# Substitutions in a minibinder against a Penicillium HNH nuclease domain-containing protein

The target is an HNH nuclease domain-containing protein from Penicillium, possibly a single domain of it.

Target sequence: MSTAEDAHQSDIDGAHLTFETNGLYILLSDRGEKSYTFHWRLYLHQSPTSGTIYHLLNDADPTIWRFEHLPEQTVLNDHALLGALKIGVLVPILQAHFLERLHQIPIVDSVRFRERITCRVWLKEALYALDDEGYIMLSRSVNDIEAEARDLALRNKSLGRRTVIRSCGSQA

Starting binder sequence: NPPPDLNSPESKQKQRAFDRTLARYQKLLAGNRDDPEAVQQLKDEFTKLSGLVAAYLVPDQLKAMREFGADLEAQ

A model of the two together, with the target as the first chain:
């Protein structure tokens, strides 16, 4: 088999984990605990095999959330990954200052969404800001996008698989 | 589908987002006029924006949308 056929066969065997370059995704990973069953991250796919993860963590102190970005990540390395929801394409001109913009999203309880700060709530605030400023173009509310992503993760957890799909509520 | 009520909260949110997004795109164009790939990327993104939001916009915003589109084409 050719190298191209080997790459395609690997994608088939590992479910539909094919990412588009410059694609922006919501990643959901299984945490295996309590009523929050998922870890929520933003992912920008920047090369054929890797991209940058942006998220909040409270792993050092459960009362303090901190922003972290992790470049050159291969999402298959997250063994708990349940799915990825494509929410946009950030062509290079839109990627200018993207990290800095995400740093400016306050790590505080969300008045807009009436929720205490978590990785999920920070990501909801990020979606709102990114749509408001033309980084992405949502056709549904942030709450609708959240529901879509949660449903993807729940179905994949129930079926024991991982998938990458496009959002119905974004021009992706 | 019938056009949205331009006074609804959803439409007003889209109208405010359009104003902010247009301002950002105008700044990006001003800083990148000498970069044909950047200008083309911005044209493509503005076409997507226009298609998504035009139904929500008031007449002054539609005018601004068309004027910026013309500025992009003039590059």
């Amino acid at each position: 088999m050719s190298t191209a056929e080997d790459a395609h066969q690997s994608d088939i065997d590992g479910a539909h984990l094919t990412f588009e370059t410059n694609g922006l995704y919501i990643l959901l990973s299984d945490r295996g605990e309590k009523s929050y069953t998922f870890h929520w991250r933003l992912y920008l796919h920047q090369s054929p095999t890797s991209g940058t993860i942006y998220h909040l963590l409270n792993d050092a102190d459960p009362t303090i959330w901190r922003f972290e970005h992790l470049p050159e990540q291969t999402v298959l390395n997250d063994h708990a990954l349940l799915g990825a929801l494509k929410i946009g394409v950030l062509v290079p001109i839109l990627q200018a200052h993207f990290l800095e913009r995400l740093h400016q999203i306050p790590i505080v309880d969300s008045v807009r969404f009436r929720e205490r700060i978590t990785c999920r709530v920070w990501l909801k605030e990020a979606l709102y800001a990114l749509d408001d400023e033309g980084y992405i173009m949502l056709s549904r509310s942030v709450n609708d996008i959240e529901a879509e992503a949660r449903d993807l993760a729940l179905r994949n957890k129930s079926l024991g698989r991982r998938t990458v799909i496009r959002s119905c509520g974004s021009q992706a | 589908n019938p056009p949205p009520d331009l006074n609804s909260p959803e439409s007003k949110q889209k109208q405010r987002a359009f104003d902010r997004t247009l301002a950002r795109y105008q700044k990006l164009l001003a800083g990148n006029r000498d970069d044909p790939e950047a200008v083309q990327q911005l044209k493509d993104e503005f076409t997507k924006l226009s298609g998504l939001v035009a139904a929500y916009l008031v007449p002054d915003q539609l005018k601004a949308m068309r004027e910026f589109g013309a500025d992009l084409e003039a590059q």

All structures and outcomes described here are computed predictions, and none is an experimental measurement.

## Asn32Met/Leu49Arg

Q: The binder's loop residue Asn32 touches target Ile93, and its helix 2 residue Leu49 touches target Met137. What happens with Asn32Met/Leu49Arg?

A: Predicted affinity decreases, so the start remains the running best. No reliable complex emerges. A charged arginine may suit the nonpolar methionine poorly, though either substitution could be responsible.

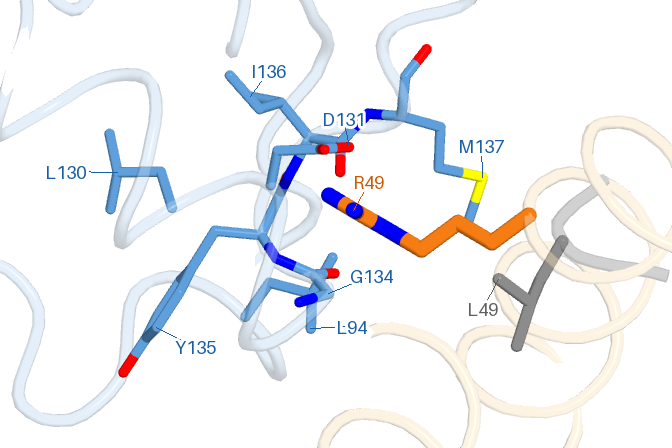
Leu49Arg is overlaid on the earlier pose, with the old side chain gray, the new one orange, and target residues including Tyr135 and Met137 blue. Throughout, dashed lines are the polar contacts of just the one model drawn; the text follows the consensus of the predictions, so the two can differ.

## Thr21Ser/Glu45Ala/Lys48Glu

Q: Binder Thr21 rests against target Gly134, Glu45 meets target Val91 and Leu94, and Lys48 has no consistent partner. How does Thr21Ser/Glu45Ala/Lys48Glu fare?

A: Computed binding goes down sharply, and the binder's placement becomes uncertain. Two contacting side chains shrink while a charge reverses, so this variant alone cannot identify the cause.

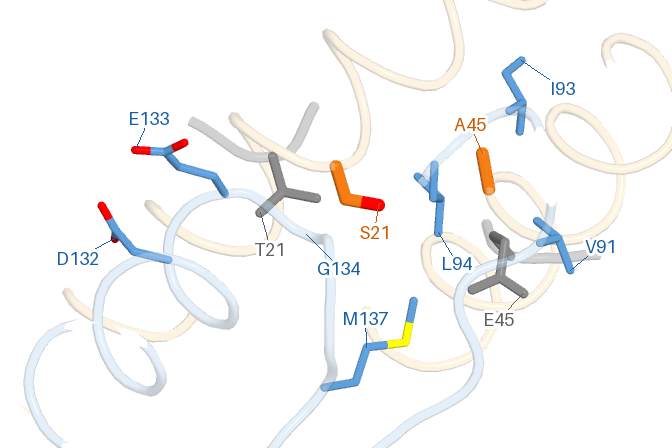
Glu45Ala and Thr21Ser are overlaid on the earlier pose near target Val91, Leu94 and Gly134.

## Arg24Asp/Leu28Met/Leu52Phe

Q: Binder Arg24 forms a salt bridge with target Glu133 and hydrogen bonds to its backbone and to target Tyr135. Binder Leu28 and Leu52 touch target Ile93 and Met137, respectively. What does Arg24Asp/Leu28Met/Leu52Phe do?

A: It is strongly disfavored by the calculation, which finds no dependable arrangement. Repulsion between the new aspartate and target Glu133 is plausible, although the other substitutions may contribute.

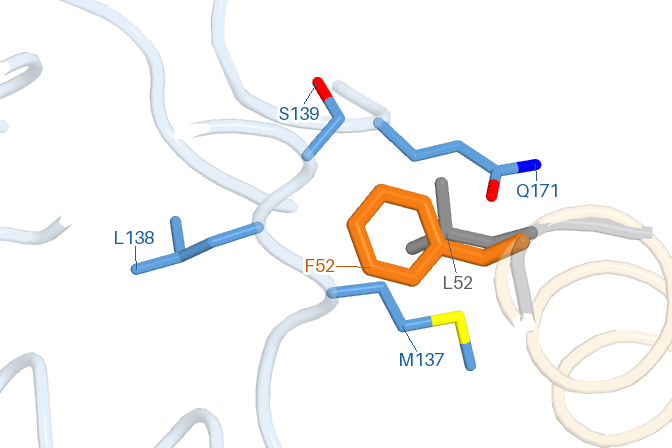
Leu52Phe is overlaid on the earlier pose beside target Met137 and Gln171.

## Gln41Thr

Q: Gln41, on binder helix 2, lies against target Pro92 and Ile93 and hydrogen bonds to the latter's backbone. What follows from Gln41Thr?

A: The modelled interaction gets much weaker, leaving no trustworthy pose. The short, branched threonine probably cannot reach the backbone group that glutamine's amide engages.

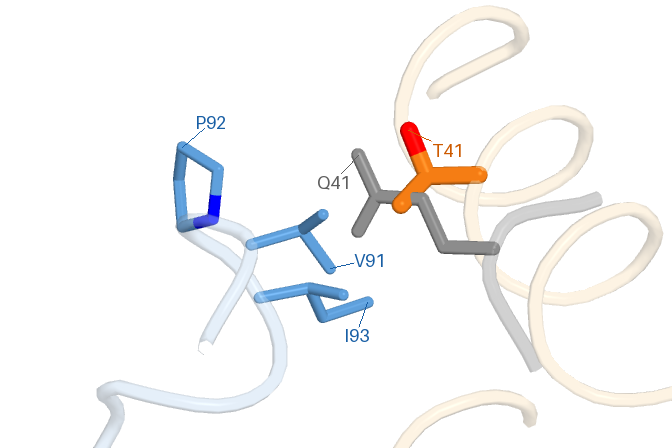
Gln41Thr is shown with target Val91, Pro92 and Ile93.

## Arg20Ser/Lys27Glu/Lys63Glu

Q: Arg20, on binder helix 1, forms a salt bridge with target Asp132. Binder Lys27 (helix 1) and Lys63 (helix 3) lack stable target contacts. How does Arg20Ser/Lys27Glu/Lys63Glu compare?

A: Predicted affinity increases, and this variant becomes the running best. Ser20 only grazes target Asp132, and neither glutamate finds a lasting partner. The contacts do not explain the gain, but the salt bridge appears dispensable here.

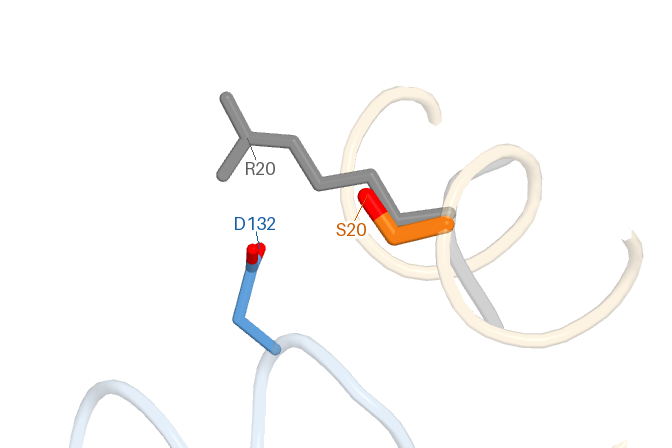
Arg20Ser is shown beside target Asp132.

## Thr21Ser

Q: In the running best, Thr21 on helix 1 touches target Glu133 and Gly134 and hydrogen bonds to the glycine's backbone. What does Thr21Ser do alone?

A: It is predicted to diminish binding greatly, and the complex is no longer well defined. Serine keeps the hydroxyl but lacks the methyl group, which may fill space and orient the hydrogen bond. This loss could also account for the earlier Thr21Ser/Glu45Ala/Lys48Glu result.

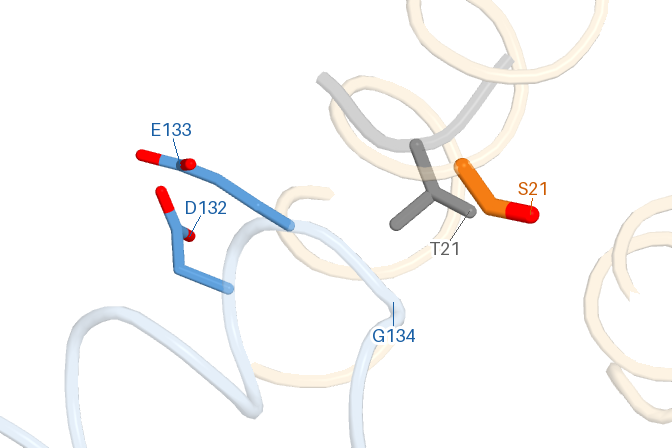
Thr21Ser is overlaid on the earlier pose near target Asp132, Glu133 and Gly134.

## Tyr25Pro

Q: Tyr25, on binder helix 1, contacts target Leu94 and hydrogen bonds to the backbone of target Gly134. What is the effect of Tyr25Pro?

A: Computed binding goes down steeply, with no reliable placement. Proline has neither the aromatic ring nor the hydroxyl, and its lack of a backbone amide hydrogen probably disturbs the helix too.

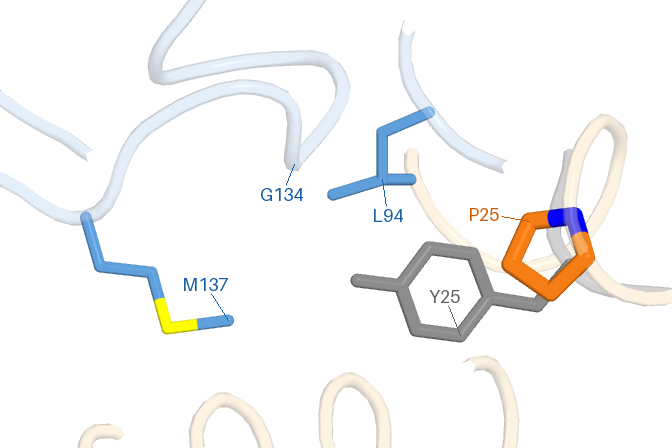
Tyr25Pro is overlaid on the earlier pose with target Leu94, Gly134 and Met137.

## Ser20Thr/Gln41Tyr

Q: Binder Ser20 brushes target Asp132, while Gln41 lies along target Val91, Pro92 and Ile93, keeping its backbone hydrogen bond. How does Ser20Thr/Gln41Tyr fare?

A: The calculation strongly disfavors the pair and cannot settle on a pose. A rigid tyrosine ring may fit poorly where the slender glutamine reaches the backbone, though its effect is not isolated.

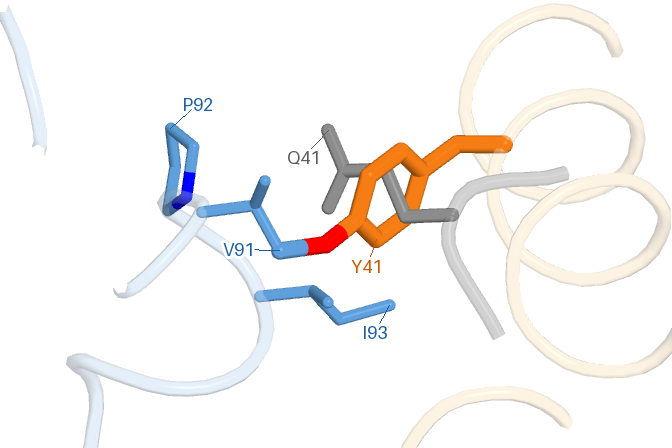
Gln41Tyr is shown against target Val91, Pro92 and Ile93.

## Thr21Ile/Gln41Glu

Q: Binder Thr21 and Gln41 hydrogen bond to the target backbone at Gly134 and Ile93, respectively. What happens with Thr21Ile/Gln41Glu?

A: Predicted affinity decreases greatly, and the new contacts cannot be assigned. Isoleucine lacks threonine's hydroxyl, and glutamate replaces a neutral amide with a charged group that is costly to bury. Either could disrupt a backbone attachment.

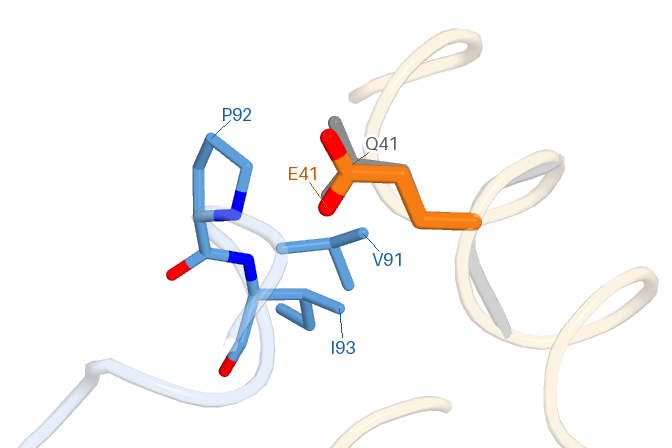
Gln41Glu is overlaid on the earlier pose beside target Val91, Pro92 and Ile93.

## Gln13Lys/Ala38Gly

Q: Gln13, on binder helix 1, lightly touches target Tyr128 and Asp131. Ala38, on helix 2, sits against target Ile93. What does Gln13Lys/Ala38Gly do?

A: The pair is predicted to boost binding and joins the running best. Lys13 forms a salt bridge with target Asp131, while Gly38 only skims target Ile93. Binder Leu28 and Lys48 lose their respective contacts with target Ile93 and Met137. The new charge pair may outweigh those losses, but neither substitution is tested alone.

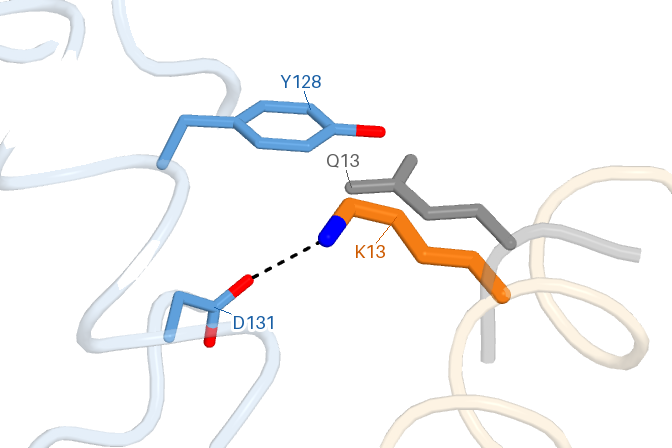
Gln13Lys is shown with target Tyr128 and Asp131.

## Arg24Lys

Q: Arg24, on binder helix 1, now hydrogen bonds to the backbone of target Glu133 and Gly134 and leans on target Tyr135. How does Arg24Lys compare?

A: The modelled interaction gets far weaker. Lysine still touches target Tyr135 but makes neither hydrogen bond. Positive charge alone seems insufficient, probably because arginine's broad guanidinium group can reach several acceptors at once.

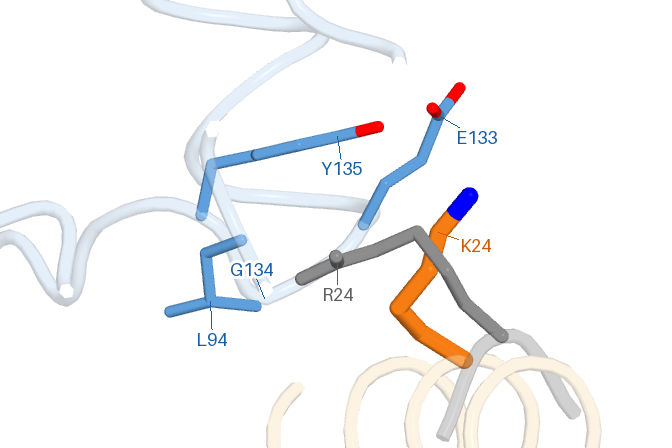
Arg24Lys is shown among target Leu94, Glu133, Gly134 and Tyr135.

## Lys14Leu/Asn32Asp/Gly38Asp

Q: Lys14, on binder helix 1, has no regular target partner. Binder Asn32 touches target Ile93, which Gly38 just grazes. What follows from Lys14Leu/Asn32Asp/Gly38Asp?

A: Computed binding goes down. The binder shifts, with Leu14 meeting target Met137, Ser139 and Gln171, and Asp38 touching target Ile93 while Asp32 disengages. Binder Ala17 and Phe18 also reach target Met137, but Gln41 loses its backbone hydrogen bond, and Tyr25 and Glu45 leave target Leu94. The new packing apparently fails to repay these losses.

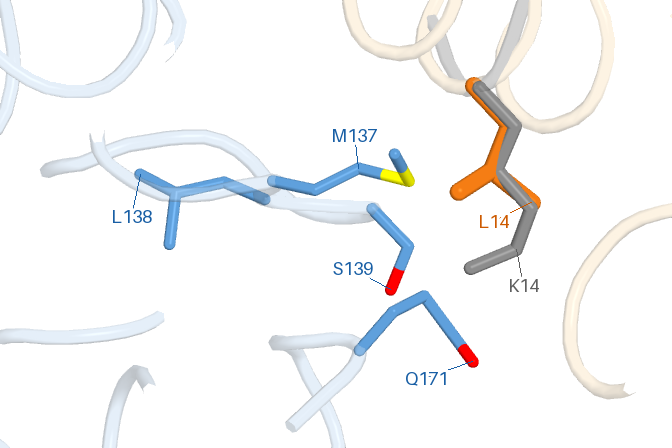
Lys14Leu is shown near target Met137, Ser139 and Gln171, with the old binder overlaid on the new pose.

## Ser20Lys/Gln41Tyr/Leu42Met

Q: Binder Ser20 touches target Glu133. Binder Gln41 and Leu42 both contact target Ile93, with Gln41 bonding to its backbone. How does Ser20Lys/Gln41Tyr/Leu42Met fare?

A: Predicted affinity decreases sharply, and no credible pose remains. The substitutions are not separated, but every variant replacing Gln41 fares badly, which points to the loss of its amide.

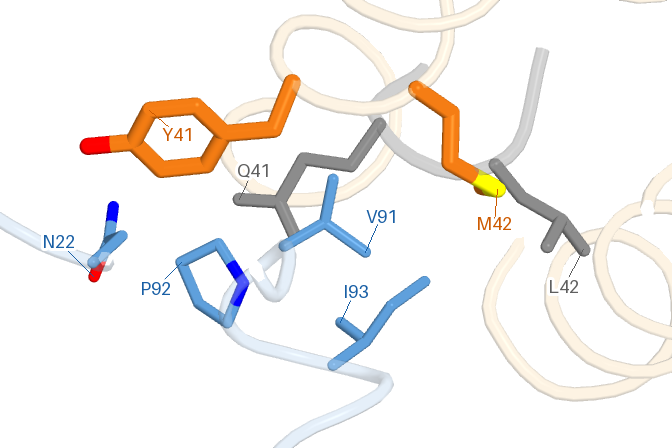
Gln41Tyr and Leu42Met are shown with target Asn22, Val91, Pro92 and Ile93.

## Glu45Ala

Q: Glu45, on binder helix 2, lies against target Val91 and Leu94. What does Glu45Ala do alone?

A: The modelled interaction gets much stronger, making this the running best. Ala45 hardly touches target Val91, but binder Ser20 gains a hydrogen bond to the backbone of target Glu133, and Arg24 gains contacts with target Leu94 and His97. Removing a carboxylate from a nonpolar patch probably lowers the cost of shedding water and lets neighboring residues settle. In Thr21Ser/Glu45Ala/Lys48Glu, any such benefit is likely masked by Thr21Ser.

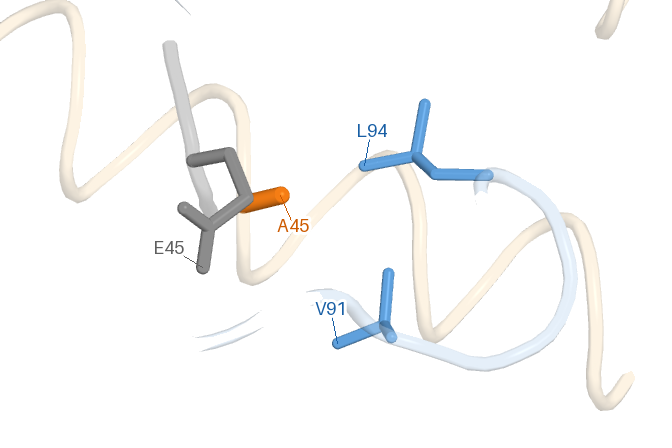
Glu45Ala is shown beside target Val91 and Leu94.

## Leu28Glu/Asp44Glu/Leu52Ile

Q: Binder Leu28 now touches target Ile93, Leu94 and His97, and Leu52 touches target Met137 and Gln171. Binder Asp44 has no consistent partner. What happens with Leu28Glu/Asp44Glu/Leu52Ile?

A: This variant is disfavored by the calculation. Glu28 trades the packing for a hydrogen bond to target His97, Ile52 keeps only target Gln171, and Glu44 stays unengaged. Binder Arg24 also loses contacts, including its hydrogen bond to target Tyr135. Reduced nonpolar packing is a likely cause.

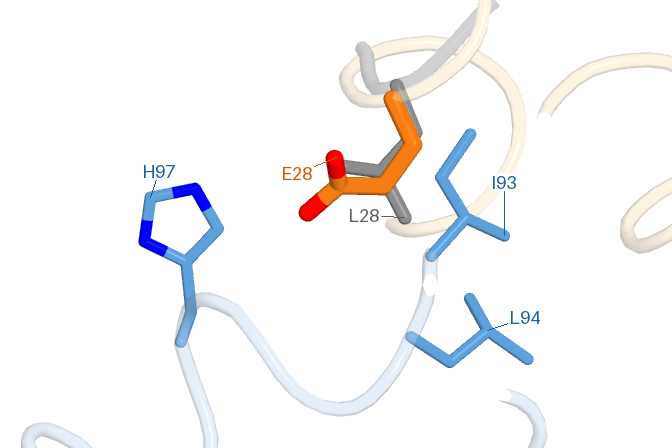
Leu28Glu is shown with target Ile93, Leu94 and His97.

## Arg16Val/Ser20Arg/Leu28Pro

Q: On binder helix 1, Arg16 forms a salt bridge with target Asp132, Ser20 bonds to the backbone of target Glu133, and Leu28 covers target Ile93, Leu94 and His97. How does Arg16Val/Ser20Arg/Leu28Pro compare?

A: It is predicted to diminish binding substantially. Arg20 pairs with target Asp131 and Asp132, but Val16 is unengaged, and binder Lys13 and Thr21 lose their bonds to target Asp131 and Glu133. Pro28 retains target Ile93 and Leu94 but not His97. The arginine may merely displace existing charge pairs, while proline may strain the helix.

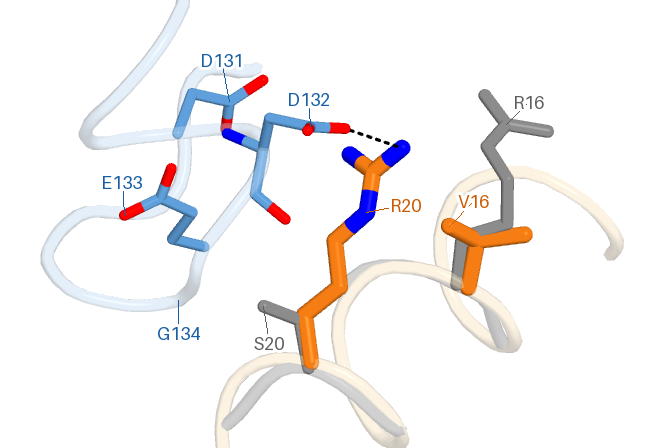
Ser20Arg and Arg16Val are shown near target Asp131, Asp132 and Glu133, with the old binder overlaid on the new pose.

## Gly38Phe/Leu52Asp

Q: On binder helix 2, Gly38 skims target Ile93, and Leu52 meets target Met137 and Gln171. What does Gly38Phe/Leu52Asp do?

A: Computed binding goes down by a wide margin, and the pose is uncertain. Aspartate would put a charge beside the methionine, and phenylalanine may crowd the isoleucine. Either could explain the drop.

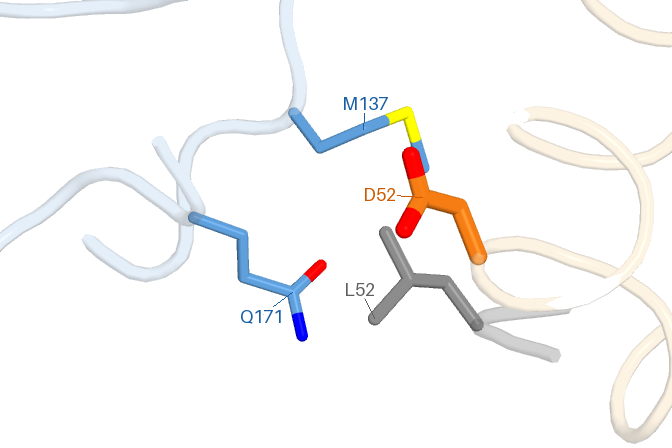
Leu52Asp is shown with target Met137 and Gln171.

## Leu42Val

Q: Leu42, on binder helix 2, rests against target Ile93. What is the effect of Leu42Val?

A: Predicted affinity decreases, so leucine stays. Valine still touches target Ile93, but binder Ser20 loses its hydrogen bond to the backbone of target Glu133. The shorter side chain may alter how the helices sit on the target.

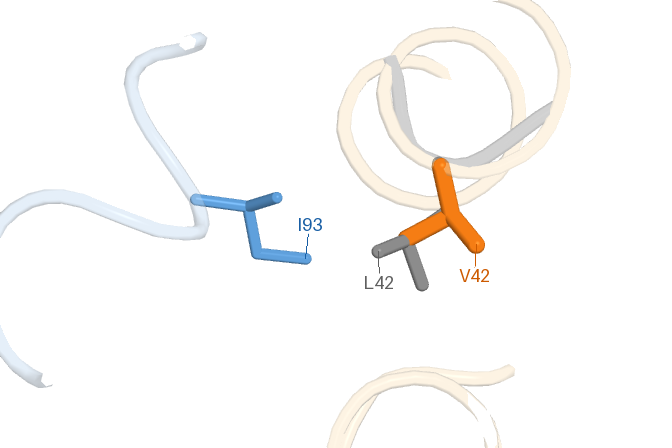
Leu42Val is shown beside target Ile93.

## The final design

The overall best carries Gln13Lys/Arg20Ser/Lys27Glu/Ala38Gly/Glu45Ala/Lys63Glu. Its predicted binding is far stronger than that of the start, and its interface is modelled with confidence.

Final binder sequence: NPPPDLNSPESKKKQRAFDSTLARYQELLAGNRDDPEGVQQLKDAFTKLSGLVAAYLVPDQLEAMREFGADLEAQ

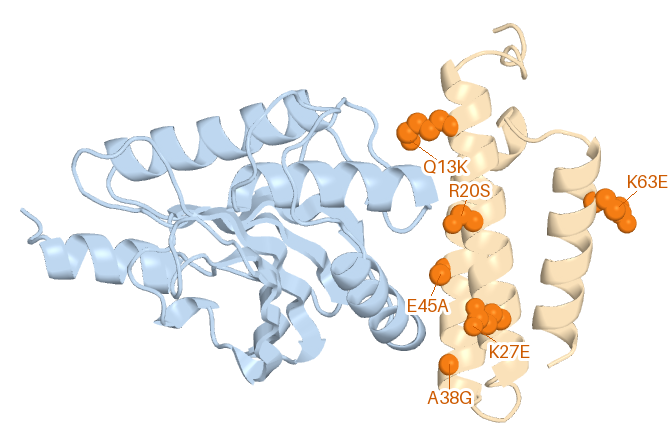
The whole final complex shows the target in pale blue and the binder in pale orange, with side chains that differ from the start as orange spheres.

## What this target wants from a binder

The predictions favor precise hydrogen bonding to the target backbone. Binder Thr21 and Arg24 engage it around target Glu133, and binder Gln41 at target Ile93. Even serine at 21 or lysine at 24 is strongly disfavored.

They also favor nonpolar packing, with binder Tyr25, Leu28 and Leu42 on the target's Ile93 and Leu94 patch, and binder Leu52 on target Met137. At binder position 45, small, neutral alanine is much preferred to glutamate. Binder Lys13 and Arg16 complement target Asp131 and Asp132, alongside a small polar Ser20, although their separate contributions are untested.

The calculations argue against proline in helix 1, charges facing the nonpolar patches, and new contacts gained at the expense of the backbone hydrogen bonds from Thr21, Arg24 and Gln41.